Researcher: The target is the tRNA(Arg) A34 adenosine deaminase TadA from Cyclonatronum: MTSTRNSTADNSLESGHPYSAHMQQLIQAAKAAGTPYASMLLNEAGDVVVQNVNTVKQQCDPTAHAEMNTIRQAAAKLGRVNLSGCHLITTCEPCPMCAAAAFWSNISKVTFGLSIAGITAAGHRQIPIKADDILRHSKAKAEVEGGLLADEVRKIFP

The starting design is a 74-residue minibinder: VSFMEYFQKRKEKAKGKAVELSEEEFDQFAKEYKRLRAKEKKGTLSPEDRQDLINALQFIAQVLSPELAERLAQ

Co-folded model of the target and the binder:
């Protein structure tokens, strides 16, 4: 009779993605801020460096997407322009601007919820270019994964 | 006048970590935030109110605990 140590308890307690709690935290911040767009950056140790929401309207800055705010503030806080080893977690697939910012900063991993196609299907204007279409050109071969809690993210759109 | 000065100091002291608010502090923050959002919707934000709203959104995103953020969204 073999040990049951690795087969049941840990697996049955994890019903979702390892970053589901991070995405849920972003969804809650997005709801409180009145926007579906929230992002965070994790450092190499998995600690949250910074978290932001979209402030385009409030700052009168058409580039103040949640991802842009996060990348800028993370680089400033860490004191480096190279964010290699960092992981961007964001409610919505980065638009081409934000994906390029992730590319230029050498972010190693991007996890998002609702895709650009999903946002477009919900009736919201997007540039129809996938984040991976940009990030696959990075020398670091940035990992891109989508769909995390996408249905929950969809629910916070008007 | 001092609404956002108080919470800005709380954000600076927290250094990016979540901040616990008393019920009175949360009620004060929530009331002022919702007032600013209502003015934004009506298009009546003054420049000072606009800066206060930006600061409030940063507080929500960076330091308000997930539990309090959920309460604020309700």
């Amino acid at each position: 009779m073999t040990s049951t140590r690795n087969s049941t308890a840990d697996n049955s307690l994890e019903s979702g993605h390892p970053y589901s709690a991070h995405m849920q935290q972003l969804i809650q911040a997005a709801k409180a801020a009145g926007t579906p767009y929230a992002s965070m950056l994790l450092n190499e140790a998995g600690d949250v460096v910074v978290q932001n929401v979209n402030t385009v309207k409030q700052q009168c800055d058409p580039t103040a997407h949640a991802e842009m705010n996060t990348i800028r503030q993370a680089a400033a806080k860490l004191g480096r322009v190279n964010l290699s080893g960092c992981h961007l977690i964001t409610t919505c697939e980065p638009c081409p601007m934000c994906a390029a910012a992730a590319f230029w900063s050498n972010i190693s991993k991007v996890t998002f919820g609702l895709s650009i196609a999903g946002i477009t299907a919900a009736g919201h204007r997007q540039i129809p270019i996938k984040a991976d279409d940009i990030l696959r050109h990075s020398k670091a071969k940035a990992e891109v994964e989508g769909g995390l809690l996408a249905d929950e993210v969809r629910k916070i759109f008007p | 006048v001092s609404f956002m000065e108080y919470f800005q100091k709380r954000k600076e002291k927290a250094k990016g970590k979540a901040v616990e608010l008393s019920e009175e502090e949360f009620d004060q923050f929530a009331k002022e935030y919702k007032r600013l959002r209502a003015k934004e919707k009506k298009g009546t934000l003054s420049p000072e109110d606009r800066q206060d709203l930006i600061n409030a959104l940063q507080f929500i995103a960076q330091v308000l605990s997930p539990e309090l953020a959920e309460r604020l969204a309700q």

Where does it sit?

Modeller: All structures and outcomes here are computed, not measured. The binder's helices 2, 3 and 4 cover a target helix bearing A32 and A33, a strand around Q51 and N52, and a helical stretch from K57 to Q59. Each design makes its swaps in the parent, the best binder so far.

Researcher: What do E40R and I60M do to complex formation?

Modeller: It is predicted to be strongly disfavoured, so the parent stays. Binder E40 hydrogen-bonds to target Q58, and binder I60 rests on target A32. The new design cannot be placed reliably, and the effects of the two swaps cannot be separated.

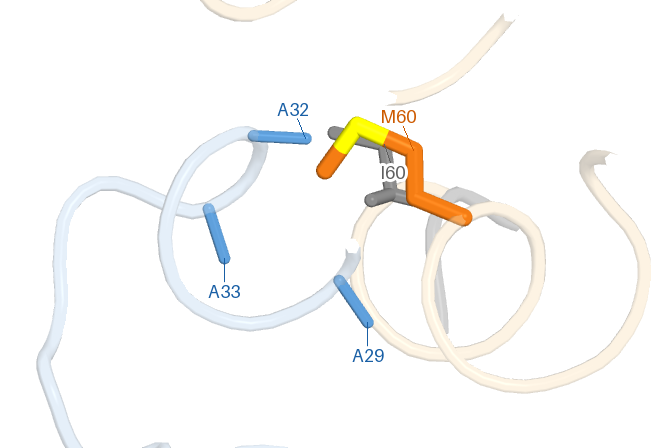
I60M near target A29, A32 and A33, with the old side chain gray, the new one orange and target residues blue. Dashes in these pictures mark polar contacts in a single prediction; only those that persist from model to model count as bonds in the text.

Researcher: Suppose E48Q and N55Y are present. Is this a poorer binder?

Modeller: No, it is predicted to be about as good, and the parent is kept. Both positions lie in helix 3, and neither makes lasting contact with the target before or after.

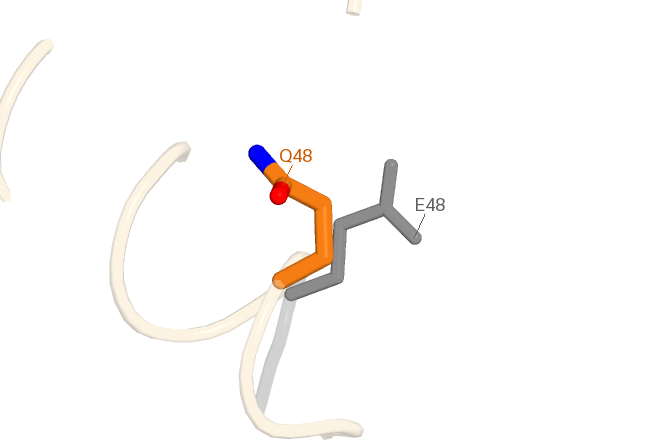
E48Q, with no target residue close enough to draw.

Researcher: With L53Q, would you call the binder stronger or weaker?

Modeller: Weaker, by prediction, so the swap is dropped. Glutamine in this helix 3 position still lies against target Q58, but binder R37 loses its hydrogen bond to the target A33 backbone, and binder A61 leaves target V53. The nonpolar leucine may help seat the surrounding helices.

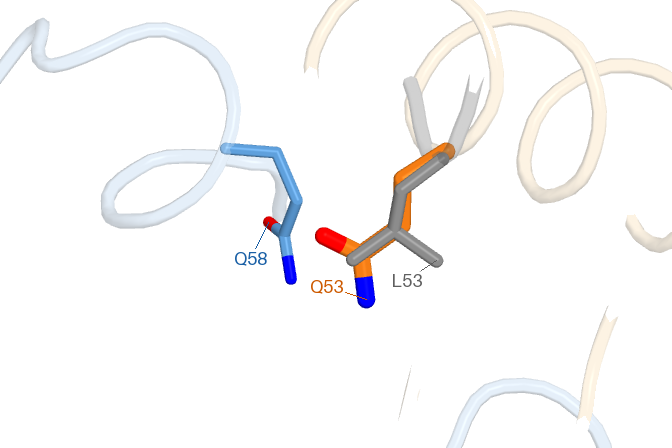
L53Q beside target Q58.

Researcher: True or false: A69M costs the binder some binding.

Modeller: False; it is predicted to gain binding and becomes the parent. In helix 4, alanine only grazes target Q28 and A32, whereas methionine packs against both and target A29. Binder Q62 also gains a hydrogen bond to the target Q51 backbone. The long, flexible side chain probably fills space along the target helix, outweighing packing lost at binder A61, P66 and L72.

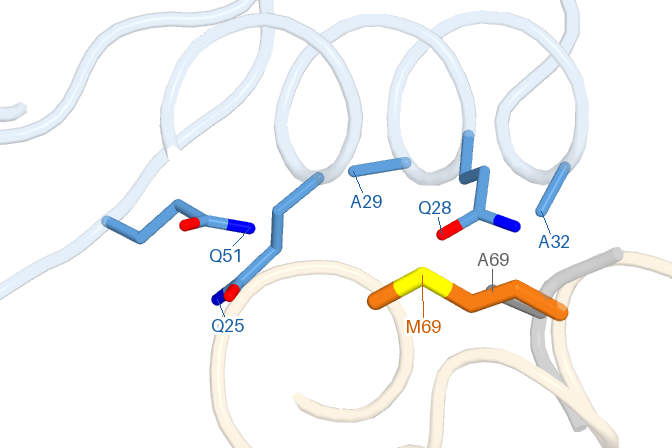
A69M among target Q25, Q28, A29, A32 and Q51.

Researcher: Predict the effect of R37F on complex formation.

Modeller: It is predicted to be disfavoured, so arginine stays. From helix 2, binder R37 hydrogen-bonds to the target A33 backbone. A phenyl ring cannot donate that bond and only brushes target A33 and G34, which likely explains the loss.

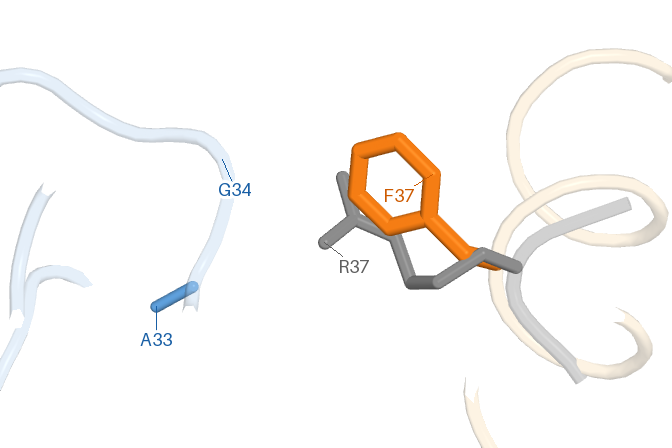
R37F beside target A33 and G34.

Researcher: Suppose the binder carries L72D. Does it become poorer?

Modeller: Yes, much poorer in the prediction, and the parent stands. In this parent, the helix 4 leucine only skims target A32, and aspartate skims target Q28. Elsewhere, binder R50 loses its bond to the target K57 backbone, while binder M69 and A73 come off target A29 and K31, respectively. A charge here may unsettle how helix 4 sits.

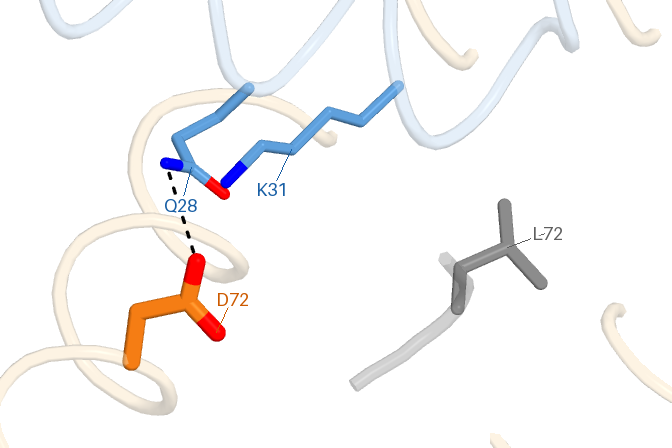
L72D near target Q28 and K31, with the old binder laid onto the new pose.

Researcher: Do G16E and R50W make a stronger or weaker binder?

Modeller: A far weaker one is predicted, so neither is kept. Binder loop position 16 has no stable target contact either way. Binder R50, in helix 3, hydrogen-bonds to the backbone of target K57 and Q58; tryptophan lies against them without those bonds, and binder E40 stops packing on target Q58. The missing bonds are a plausible cause, though R50W is not tested alone.

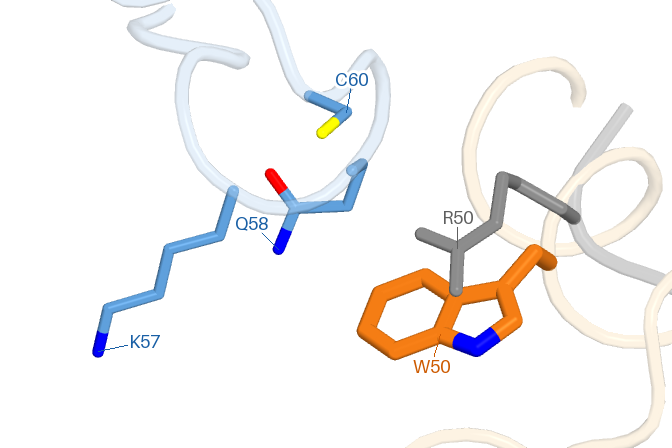
R50W beside target K57, Q58 and C60.

Researcher: True or false: L57N with A61E sacrifices binding.

Modeller: True, a large loss is predicted, and the parent remains. Binder L57 nestles against target A33 and Q58, while binder A61 touches target N52 and bonds through its own backbone to target Q51. No dependable pose emerges after the swaps. This face of helix 3 may be too tightly packed for added polarity and charge.

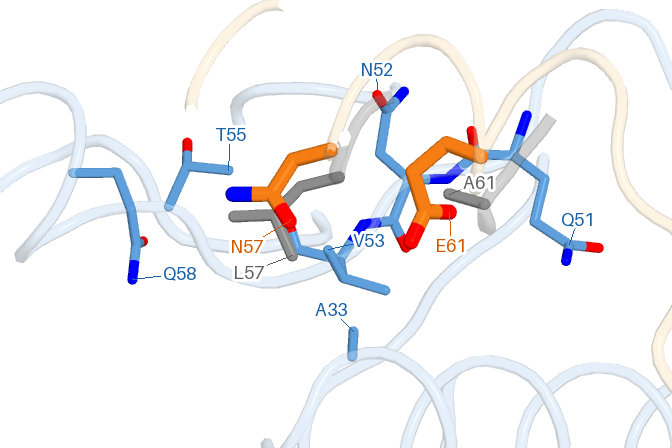
L57N and A61E laid onto the earlier design's pose, near target A33, Q51, N52, V53, T55 and Q58.

Researcher: How do V1Q and P66L affect complex formation?

Modeller: It is predicted to be favoured, and both swaps enter the parent. Binder position 1 makes no lasting target contact. In helix 4, leucine packs against target Q28, which proline hardly reaches. Binder E70 also settles on target Q28 and binder L72 on target A32, although binder M69 leaves that alanine. Better seating of helix 4 may explain the pair's gain.

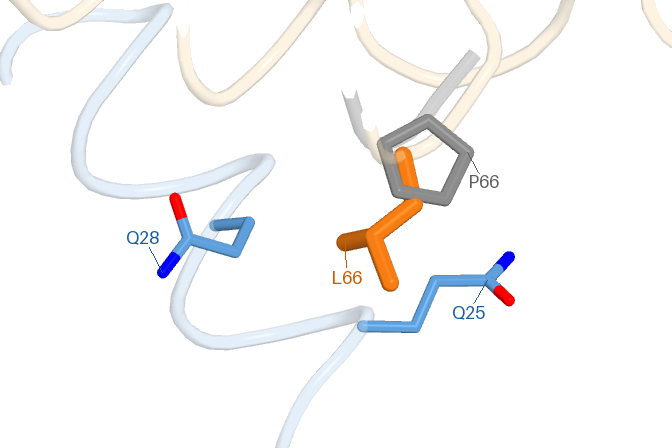
P66L beside target Q25 and Q28.

Researcher: Suppose E40R and R50K come together. Is the binder poorer?

Modeller: Yes, far poorer as modelled, so both are discarded. Binder position 40 gives up its bond to target Q58 and only grazes target K57, whose positive charge may repel arginine. Lysine at binder position 50 keeps none of arginine's bonds to the target backbone. Binder R37, L57 and I60 lose contacts too.

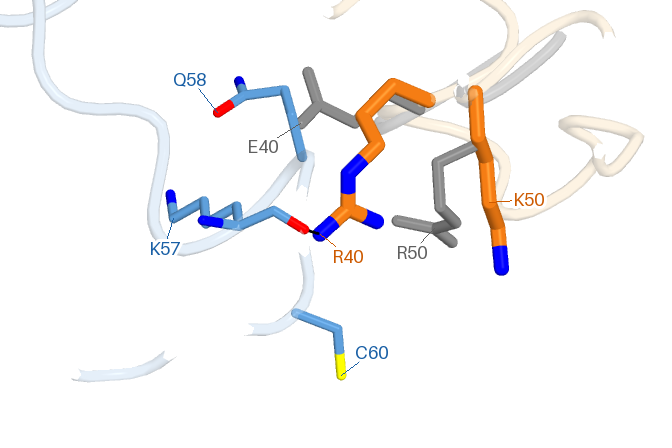
E40R and R50K near target K57, Q58 and C60.

Researcher: With G16M and E70D, is binding stronger or weaker?

Modeller: Much weaker, by prediction, and the parent is unchanged. The loop methionine brushes target V48 and K77, while the shorter aspartate loosens the packing on target Q28. Binder L66 gains target Q25, and binder L57 loses target T55. These modest shifts do not explain so large a drop.

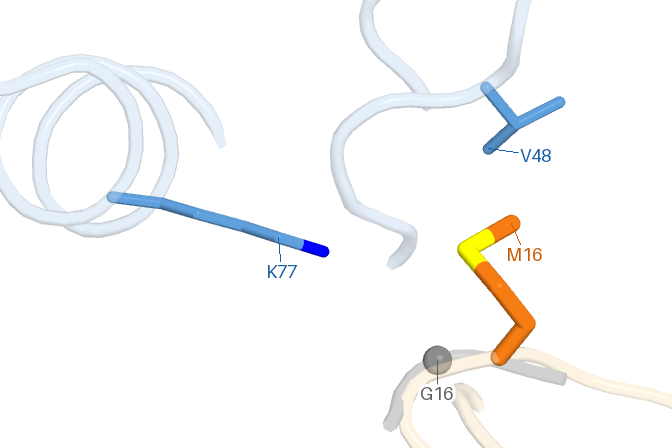
G16M near target V48 and K77.

Researcher: True or false: M69I plus A73Y costs binding.

Modeller: True, the computed loss is large, so neither carries forward. Binder M69 lies against target Q28 and A29, and binder A73 against target K31. The design has no trustworthy pose. A branched isoleucine, a bulky tyrosine or both may fit poorly between helix 4 and the target helix.

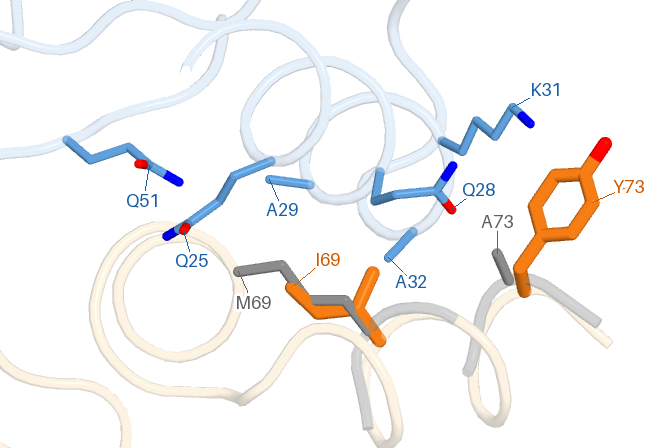
M69I and A73Y near target Q25, Q28, A29, K31, A32 and Q51.

Researcher: What do you predict for complex formation with I54K and L57H?

Modeller: It is expected to be strongly disfavoured, and the parent stays. Binder I54 covers target Q58 and Q59, and binder L57 meets target A33, T55 and Q58. Making both polar probably spoils a hydrophobic patch on helix 3, but the new placement is too uncertain to give contacts.

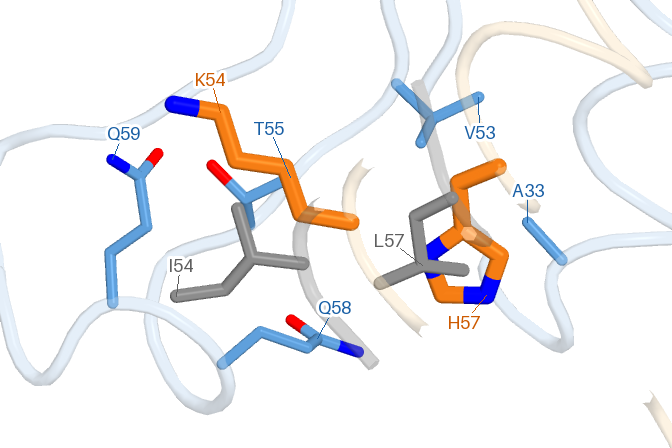
I54K and L57H near target A33, V53, T55, Q58 and Q59.

Researcher: Suppose E40M is the only swap. Is the binder poorer?

Modeller: Yes, it is predicted to be poorer, so glutamate stays. Methionine packs against target K57 and Q58 but lacks the hydrogen bond to Q58. Binder R37 also loses its bond to target A33, and binder L57 its contact with target T55. Packing alone seems not to replace glutamate's polar interaction.

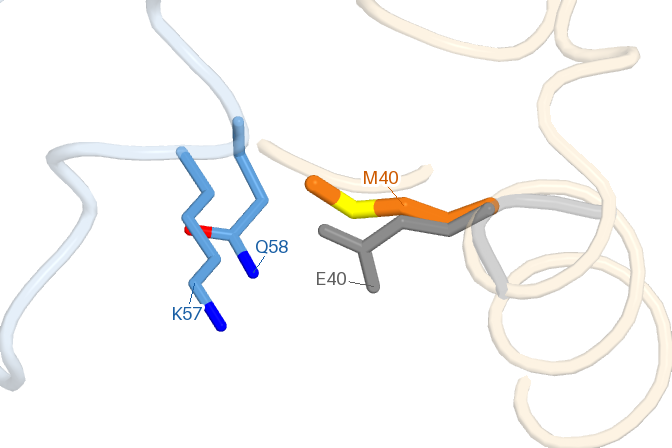
E40M beside target K57 and Q58.

Researcher: Would you call the design with L64M and L68D stronger or weaker?

Modeller: Stronger, as modelled, and it becomes the parent. Neither binder position, 64 in a loop or 68 in helix 4, holds a target contact before or after. Binder M69 regains target A32, while binder L57 loses target T55. The benefit may be indirect; the contacts do not settle its cause.

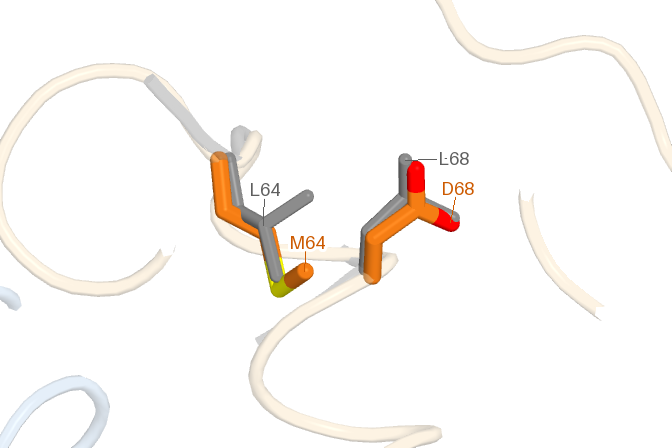
L64M and L68D, with no target residue close enough to draw.

Researcher: True or false: Q28L, at the binder's own Q28, costs binding.

Modeller: False; predicted binding is about the same, and the swap is not adopted. Neither glutamine nor leucine at this helix 2 position engages the target consistently.

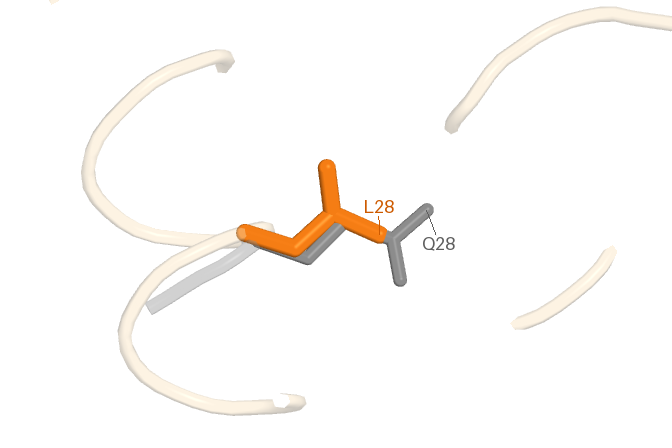
Binder swap Q28L, with no target residue near enough to show.

Researcher: What happens to complex formation with L57T and I60S?

Modeller: It is predicted to be disfavoured, so the parent is kept. Threonine only skims target A33 and Q58, where leucine packs, and serine scarcely reaches target A32. Binder Y33 loses its bonds to the target A32 and A33 backbone, and binder R37 shifts its bond from target A33 to A32. Despite some new packing elsewhere, the smaller polar pair seems to support this region poorly.

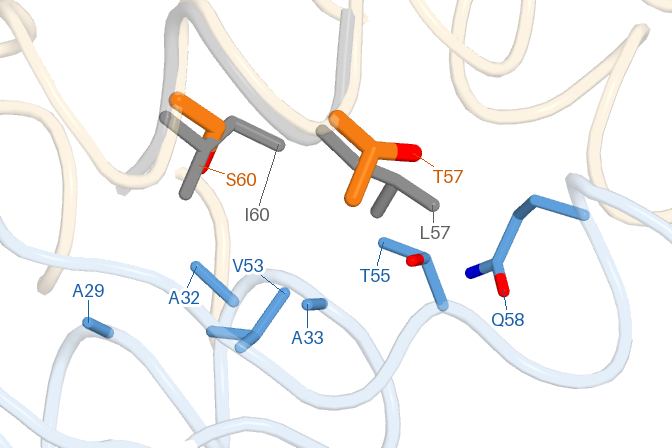
L57T and I60S near target A29, A32, A33, V53, T55 and Q58.

Researcher: Suppose N55Q and M69A are present. Does binding suffer?

Modeller: Yes, it is predicted to, and both are dropped. Binder position 55 still has no regular target partner. Alanine at binder position 69 keeps target Q28 but gives up target A29 and A32, which agrees with the earlier gain from A69M alone.

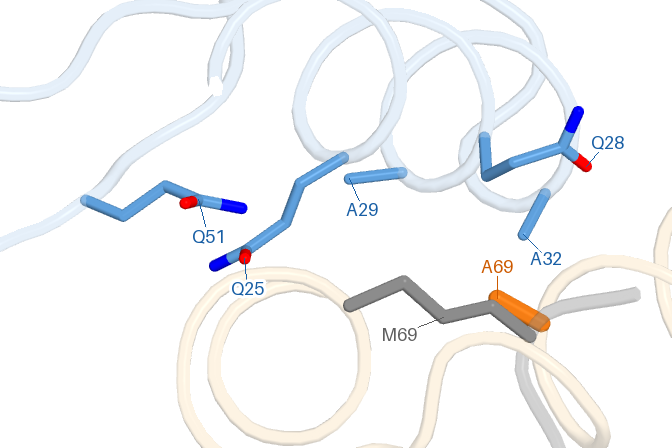
M69A among target Q25, Q28, A29, A32 and Q51.

Researcher: If I54K and E70Y are made, is the result stronger or weaker?

Modeller: Far weaker in the prediction, so the parent stands. Lysine still packs on target Q58 and Q59, and tyrosine on target Q28. However, target Q58 loses its packing with binder E40 and its backbone bond to binder R50, even as binder L57 and A61 gain contacts. Both designs containing I54K fare badly, suggesting that charge is unwelcome there, but neither isolates it.

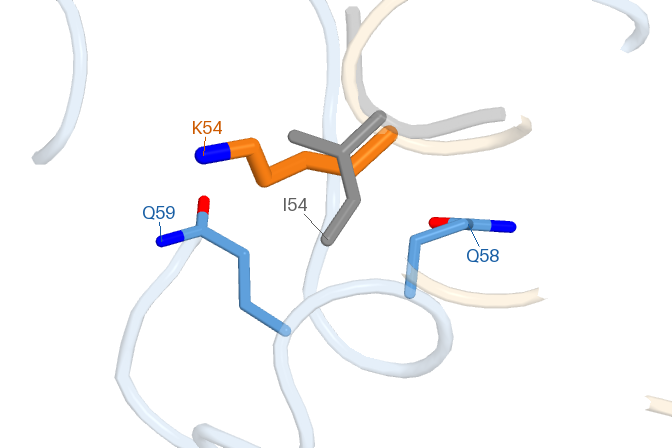
I54K beside target Q58 and Q59.

Researcher: Which design is best overall?

Modeller: The one carrying V1Q, L64M, P66L, L68D and A69M, which has a confidently modelled interface and is predicted to bind far better than the start: QSFMEYFQKRKEKAKGKAVELSEEEFDQFAKEYKRLRAKEKKGTLSPEDRQDLINALQFIAQVMSLEDMERLAQ

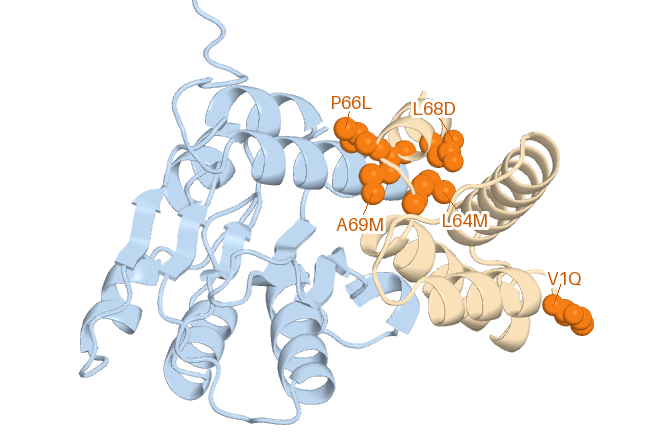
The final complex, with the target pale blue, the binder pale orange and the side chains that differ from the start as orange spheres.

Researcher: What does this target want from a binder?

Modeller: The predictions favour surrounding target Q58 with hydrogen bonds from binder E40 and R50 and nonpolar packing from binder L53, I54 and L57. At target A32 and A33, they favour side chains that donate to the backbone, binder Y33 and R37, beside the hydrophobic L57 and I60. Binder A61 fits against the target strand, and binder Q62, never varied, bonds to target N52 and Q73.

Along the target helix from Q28 to A32, they favour methionine at binder position 69, the one gain traced to a single swap, with binder L66, E70, L72 and A73 packing around it.

They argue against trading the hydrogen bonds at binder positions 37, 40 and 50 for hydrophobic bulk, reversing the charge at 40, or putting polar or charged residues at 53, 54, 57, 60, 61 and 72. Several of those warnings rest on paired swaps; the most direct concern R37F, E40M, L53Q and L72D.